# Side-chain changes in a minibinder against a Peptostreptococcus monooxygenase

An arginine near the end of a target helix marks this site, where it meets two strands and a helix of a 64-residue minibinder. The target is an antibiotic biosynthesis monooxygenase from Peptostreptococcus.

Target sequence: MLTVFVRVKVKPNFEDDYVAAAKALVKSSRKELENITYDFCRIDGSDHEYCFVERWESYSSLEKHQASQHYIDAKAVFEELVEDIQTTIGEMI

Starting binder: EDYAIAFFTEDGKKIIAAYDDDNEKIGQAELPGVSEEEMKKIRRILKKNPELLEKVVEEIKKLQ

Co-folded model of the target and the binder:
Amino acid sequence: MLTVFVRVKVKPNFEDDYVAAAKALVKSSRKELENITYDFCRIDGSDHEYCFVERWESYSSLEKHQASQHYIDAKAVFEELVEDIQTTIGEMI
Amino acid sequence: EDYAIAFFTEDGKKIIAAYDDDNEKIGQAELPGVSEEEMKKIRRILKKNPELLEKVVEEIKKLQ
């Protein structure tokens, strides 16, 4: 079981567009067979920072997610909206 | 309805959570006495069976 933490800094004035696209990604990702959880959050104390907290059955599950059309579509939208994105992956112990 | 589900453990309790088409949480229920392996099987069964998933979500709604 993998935990994926994605921290995103959004360009000023693009927050509403980003949130709309991120919510669509959450909806589609939660329907994937091997997704365990998929949460989108605002970072407390910030107007421009958000995170995804995801749990997947395996690295293969995450690869399928990243190859999915809903992920590819979301990534294309995000390119115009984000300043910085950092991903951390951990295995459950 | 086109529901989504998530499974997690909170305070040692195994939880199923349900979401509607707008990502709004409909509710949640405990799965007492369910192992991690059983939870994985339940998740996969529900995600492969939309009609069964809908029935489970309706029961979760009644528990709220």
């Amino acid at each position: 079981m993998l935990t994926v933490f994605v921290r995103v800094k959004v360009k000023p004035n693009f927050e509403d567009d980003y949130v709309a696209a991120a919510k669509a990604l959450v909806k589609s990702s939660r329907k994937e067979l091997e997704n365990i959880t998929y949460d989108f959050c605002r970072i407390d104390g910030s107007d421009h920072e958000y995170c995804f907290v995801e749990r997947w059955e395996s690295y293969s599950s995450l690869e399928k997610h990243q190859a999915s059309q809903h992920y590819i579509d979301a990534k294309a939208v995000f390119e115009e909206l984000v300043e910085d994105i950092q991903t951390t992956i951990g295995e459950m112990i | 309805e086109d529901y989504a589900i998530a499974f997690f453990t909170e305070d040692g309790k195994k939880i199923i959570a349900a979401y509607d088409d707008d990502n709004e949480k409909i509710g949640q229920a405990e799965l007492p006495g369910v192992s991690e392996e059983e939870m994985k099987k339940i998740r996969r069964i529900l995600k492969k069976n939309p009609e069964l998933l809908e029935k489970v979500v309706e029961e979760i709604k009644k528990l709220q």

That arginine, R30, leads into a target loop (E32 to N35) and a strand (I36 to D39), with E57 on a separate loop nearby. Each mutant carries one change in the binder and is compared with the template, the best design up to that point. All structures and outcomes here come from prediction, and none from experiment.

## 1. A6M

A6M, in the binder's first strand, is predicted to destabilize the complex. Alanine rests against target T37, while methionine also reaches R30 and Y38. However, the backbone hydrogen bond between binder F7 and target I36 disappears, suggesting that the added bulk pries the two strands apart.

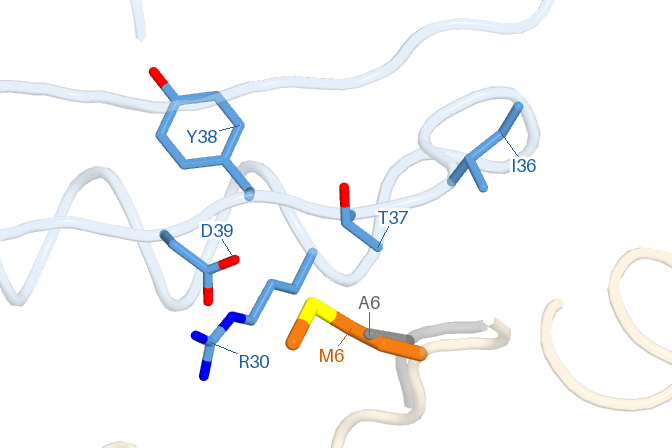
A6M beside target R30, T37 and Y38, with the old side chain gray, the new one orange and target residues blue. Each close-up shows one of several predicted models, with close polar atoms joined by dashes; the description keeps to bonds found in a majority of the models.

## 2. K40H

K40H, in the binder's first helix, leaves predicted binding essentially unchanged, and lysine stays. Packing and a salt bridge with target E57 give way to histidine packing against I36, apparently an even trade.

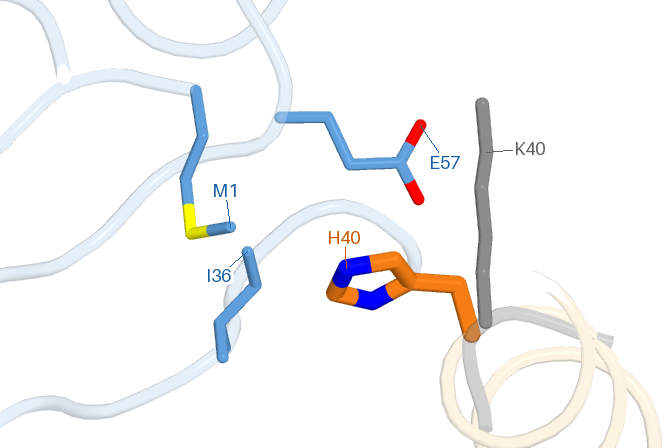
K40H with target M1, I36 and E57.

## 3. R43F

With R43F, the modelled interface deteriorates sharply. This helix arginine lies against target I36 and E57 and pairs with the glutamate's charge. Phenylalanine cannot form that salt bridge, a plausible cause, although the mutant's placement is too uncertain to read contacts from.

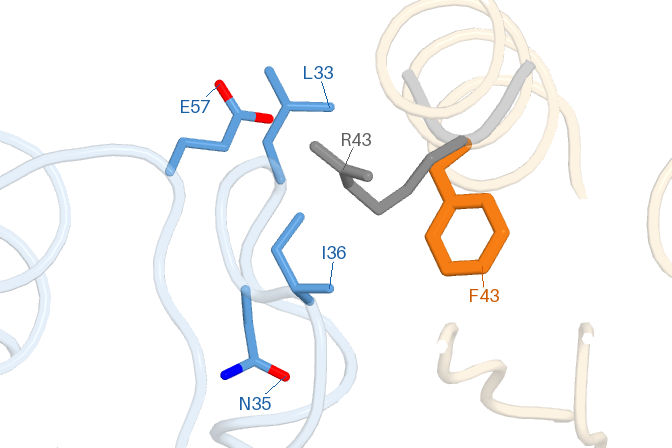
R43F with target L33, N35, I36 and E57.

## 4. R43W

R43W is predicted to weaken binding greatly, and again no reliable bound arrangement emerges. Neither aromatic ring replaces arginine, which suggests that the surface at target I36 and E57 calls for a flexible chain with a positive tip.

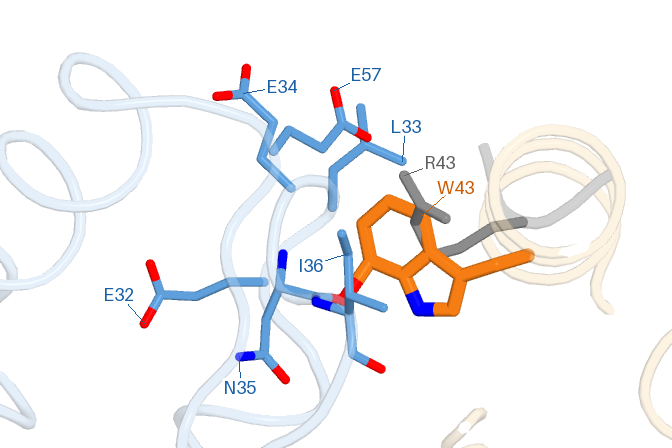
R43W with target residues E32 to I36 and E57.

## 5. R44K

R44K has little effect on the modelled interface and is not adopted. Lysine keeps this helix position's salt bridge to target E57 but loses the one to E34, along with the packing against L33. A new hydrogen bond from binder R43 to the L33 backbone may compensate.

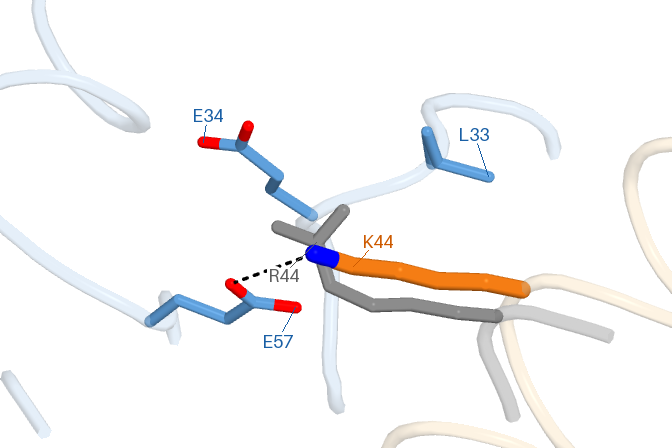
R44K with target L33, E34 and E57.

## 6. R44H

R44H is predicted to stabilize the complex, and this mutant becomes the template. Histidine preserves the contact with target L33 and replaces the salt bridges to E34 and E57 with a hydrogen bond to E57. A compact ring may serve both the leucine and the glutamate while giving up less freedom of motion than arginine.

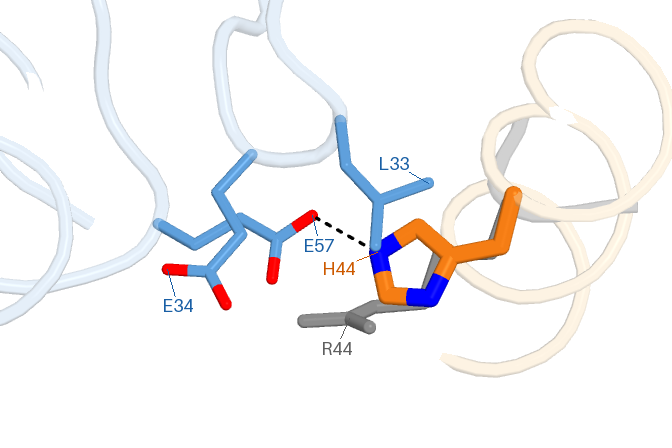
R44H with target L33, E34 and E57.

## 7. A6S

The modelled interface improves with A6S, which joins H44 in the template. Serine sits against target T37 just as alanine does, so the contacts do not explain the gain. Chemically, it adds a hydroxyl with little extra volume.

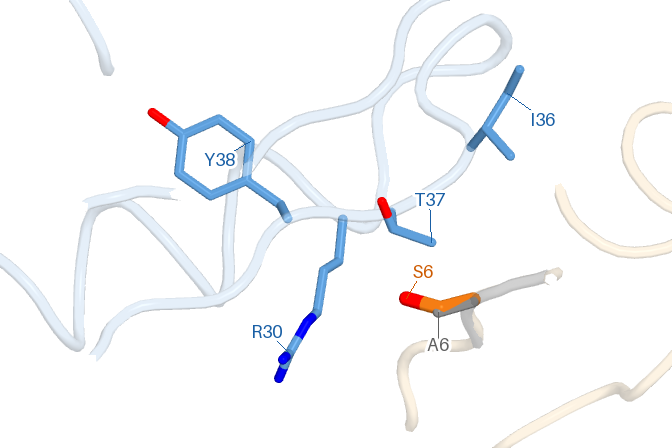
A6S with target R30, I36, T37 and Y38.

## 8. D2W

D2W, in the loop at the binder's N-terminus, is predicted to weaken binding. Aspartate forms a salt bridge with target K31, whereas tryptophan only leans on that lysine. Nonpolar contact seems a poor exchange for a complementary charge here.

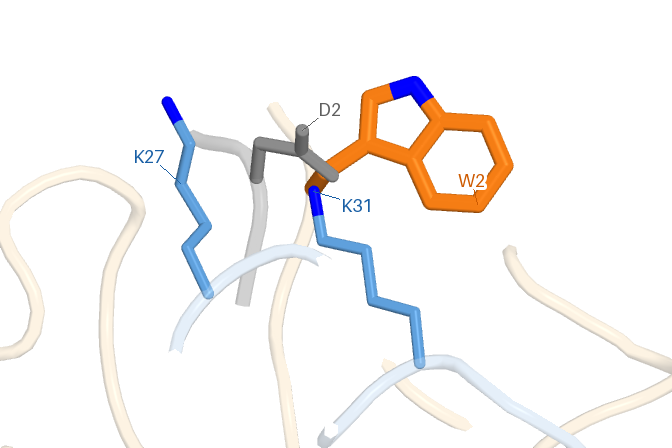
D2W with target K27 and K31.

## 9. A4L

A4L, in the first strand, is predicted to destabilize the complex severely. Alanine touches target R30, and leucine extends to K27 and K31 as well. Farther along, binder S6 loses contact with target T37, while binder F7 gains a backbone hydrogen bond to it. The larger side chain probably shifts the strand out of its preferred seat.

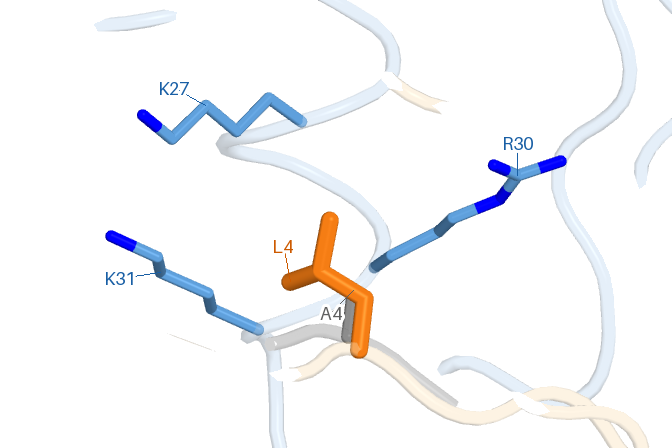
A4L with target K27, R30 and K31.

## 10. I5W

I5W makes the modelled interface deteriorate markedly. This strand isoleucine only grazes target R30, and tryptophan merely brushes R30 and I36. Such faint contacts leave the loss unexplained, though the large ring could disturb the binder's own fold.

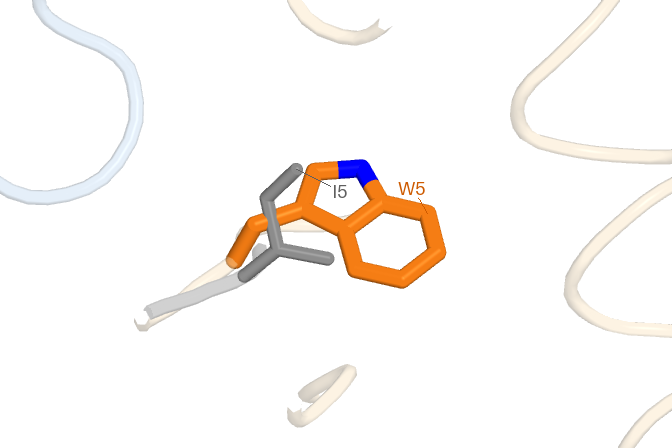
I5W, with no target residue near enough to be drawn.

## 11. S6W

S6W is predicted to weaken binding drastically. Serine fits against target T37, but the tryptophan mutant cannot be placed on the target with any certainty. Together with the methionine result, this points to limited room at position 6.

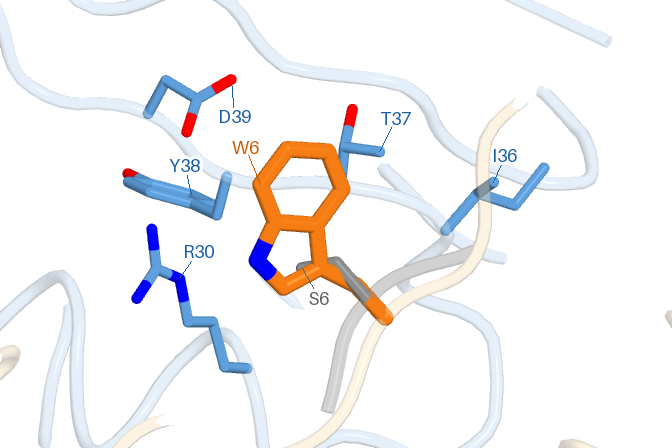
S6W with target R30 and strand residues I36 to D39.

## 12. A4S

A4S is predicted to destabilize the complex. Serine retains alanine's contact with target R30, but binder D21 no longer rests on target K27. Small size alone seems insufficient at position 4, where a hydroxyl may be costly to shield from water.

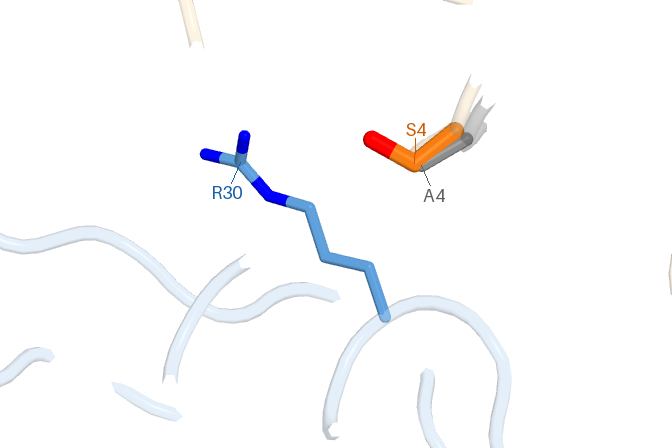
A4S with target R30.

## 13. H44K

With H44K, the modelled interface deteriorates. Histidine lies against target L33 and E57 and hydrogen-bonds to the latter, while lysine offers only a salt bridge to E57. Binder R43 again gains a hydrogen bond to the L33 backbone. Since lysine and arginine fare alike, histidine's advantage probably lies in the fit of its ring, beyond simply touching L33.

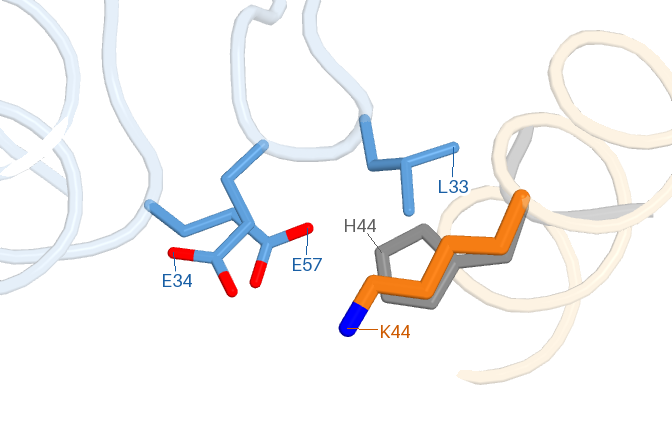
H44K with target L33, E34 and E57.

## 14. F7Q

F7Q, in the first strand, is predicted to strengthen binding and enters the template alongside S6 and H44. Both residues make the same backbone-to-backbone hydrogen bond with target I36, and binder D21 loses a salt bridge to target K27, so the contacts do not account for the gain. A polar side chain may simply suit the local environment better.

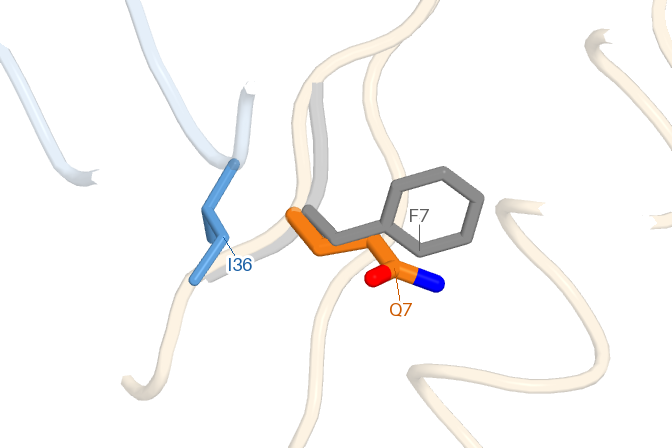
F7Q with target I36.

## 15. K47Q

K47Q, in the first helix, is predicted to destabilize the complex greatly. Lysine hydrogen-bonds to the backbone of target R30, E32 and N35 and lies along E32 and L33. Glutamine keeps the bonds to R30 and E32 and contacts K31 and L33, but loses N35. The shorter, neutral amide is probably a poor match for the carbonyl oxygens exposed where the target helix ends.

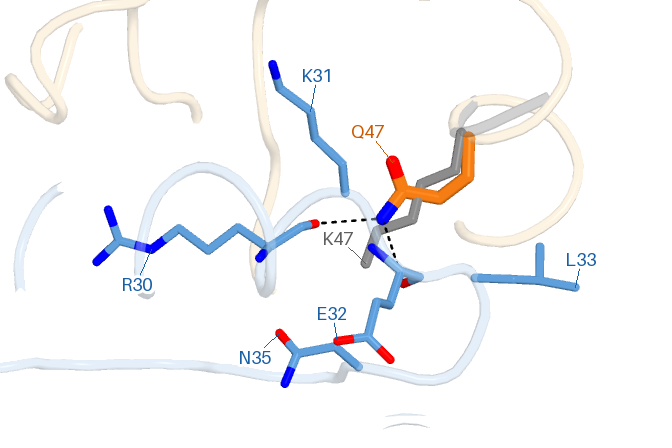
K47Q with target R30, K31, E32, L33 and N35.

## 16. E24N

Predicted binding is about the same with E24N, so the template keeps glutamate. Neither residue at this binder loop position makes a lasting contact with the target, consistent with the neutral result.

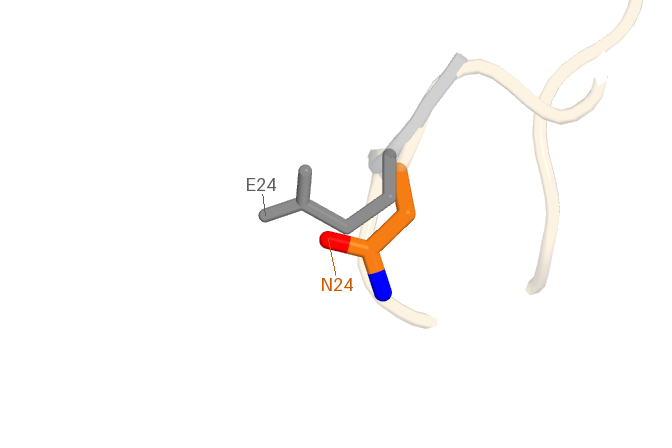
E24N, with no target residue within drawing range.

## 17. K47V

The modelled interface deteriorates steeply with K47V. Valine still touches target L33 but forfeits all of lysine's hydrogen bonds to the target backbone. Binder Q7 gains packing against target I36 and a backbone hydrogen bond to T37, while binder S6 and R43 lose their packing against T37 and E57, respectively. As with glutamine, the likely deficit is lysine's reach and charged tip.

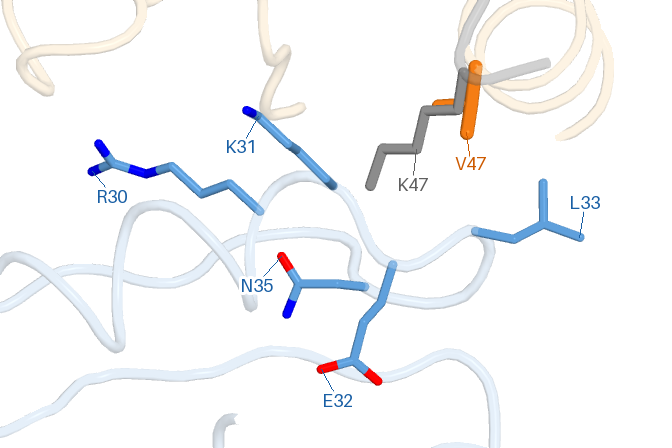
K47V with target R30, K31, E32, L33 and N35.

## The final design and what the target favors

The best design combines R44H, A6S and F7Q. Its interface is modelled with confidence, and it is predicted to form a far more stable complex than the starting binder.

Final binder: EDYAISQFTEDGKKIIAAYDDDNEKIGQAELPGVSEEEMKKIRHILKKNPELLEKVVEEIKKLQ

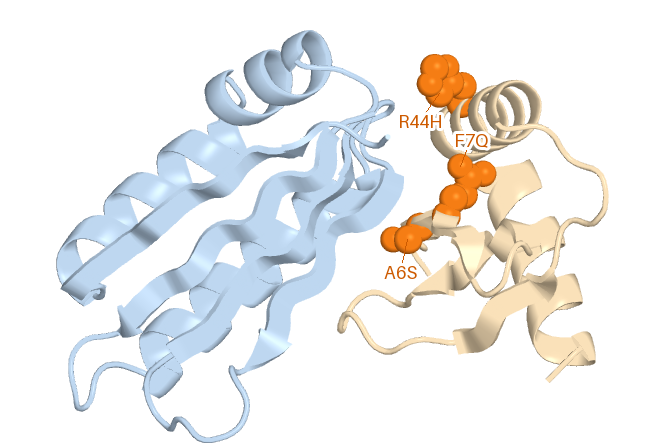
The final complex, with the target pale blue, the binder pale orange and the changed side chains S6, Q7 and H44 as orange spheres.

On the binder's helix, the predictions favor lysine at 47 to bond with the backbone of target R30, E32 and N35, arginine at 43 to span I36 and E57, and histidine at 44 between L33 and E57. Position 40 accepts lysine or histidine.

Along the first strand, they favor small side chains facing the target: alanine at 4 against R30 and serine at 6 against T37. Glutamine is preferred to phenylalanine at 7, whose backbone pairs with target I36. Just before the strand, aspartate at 2 complements target K31.

The predictions argue against bulky residues at 4 and 6, serine at 4, tryptophan at 2 or 5, aromatic rings at 43, and shorter, neutral residues at 47. In these models, the site rewards a close-fitting strand and well-placed polar groups over added hydrophobic bulk.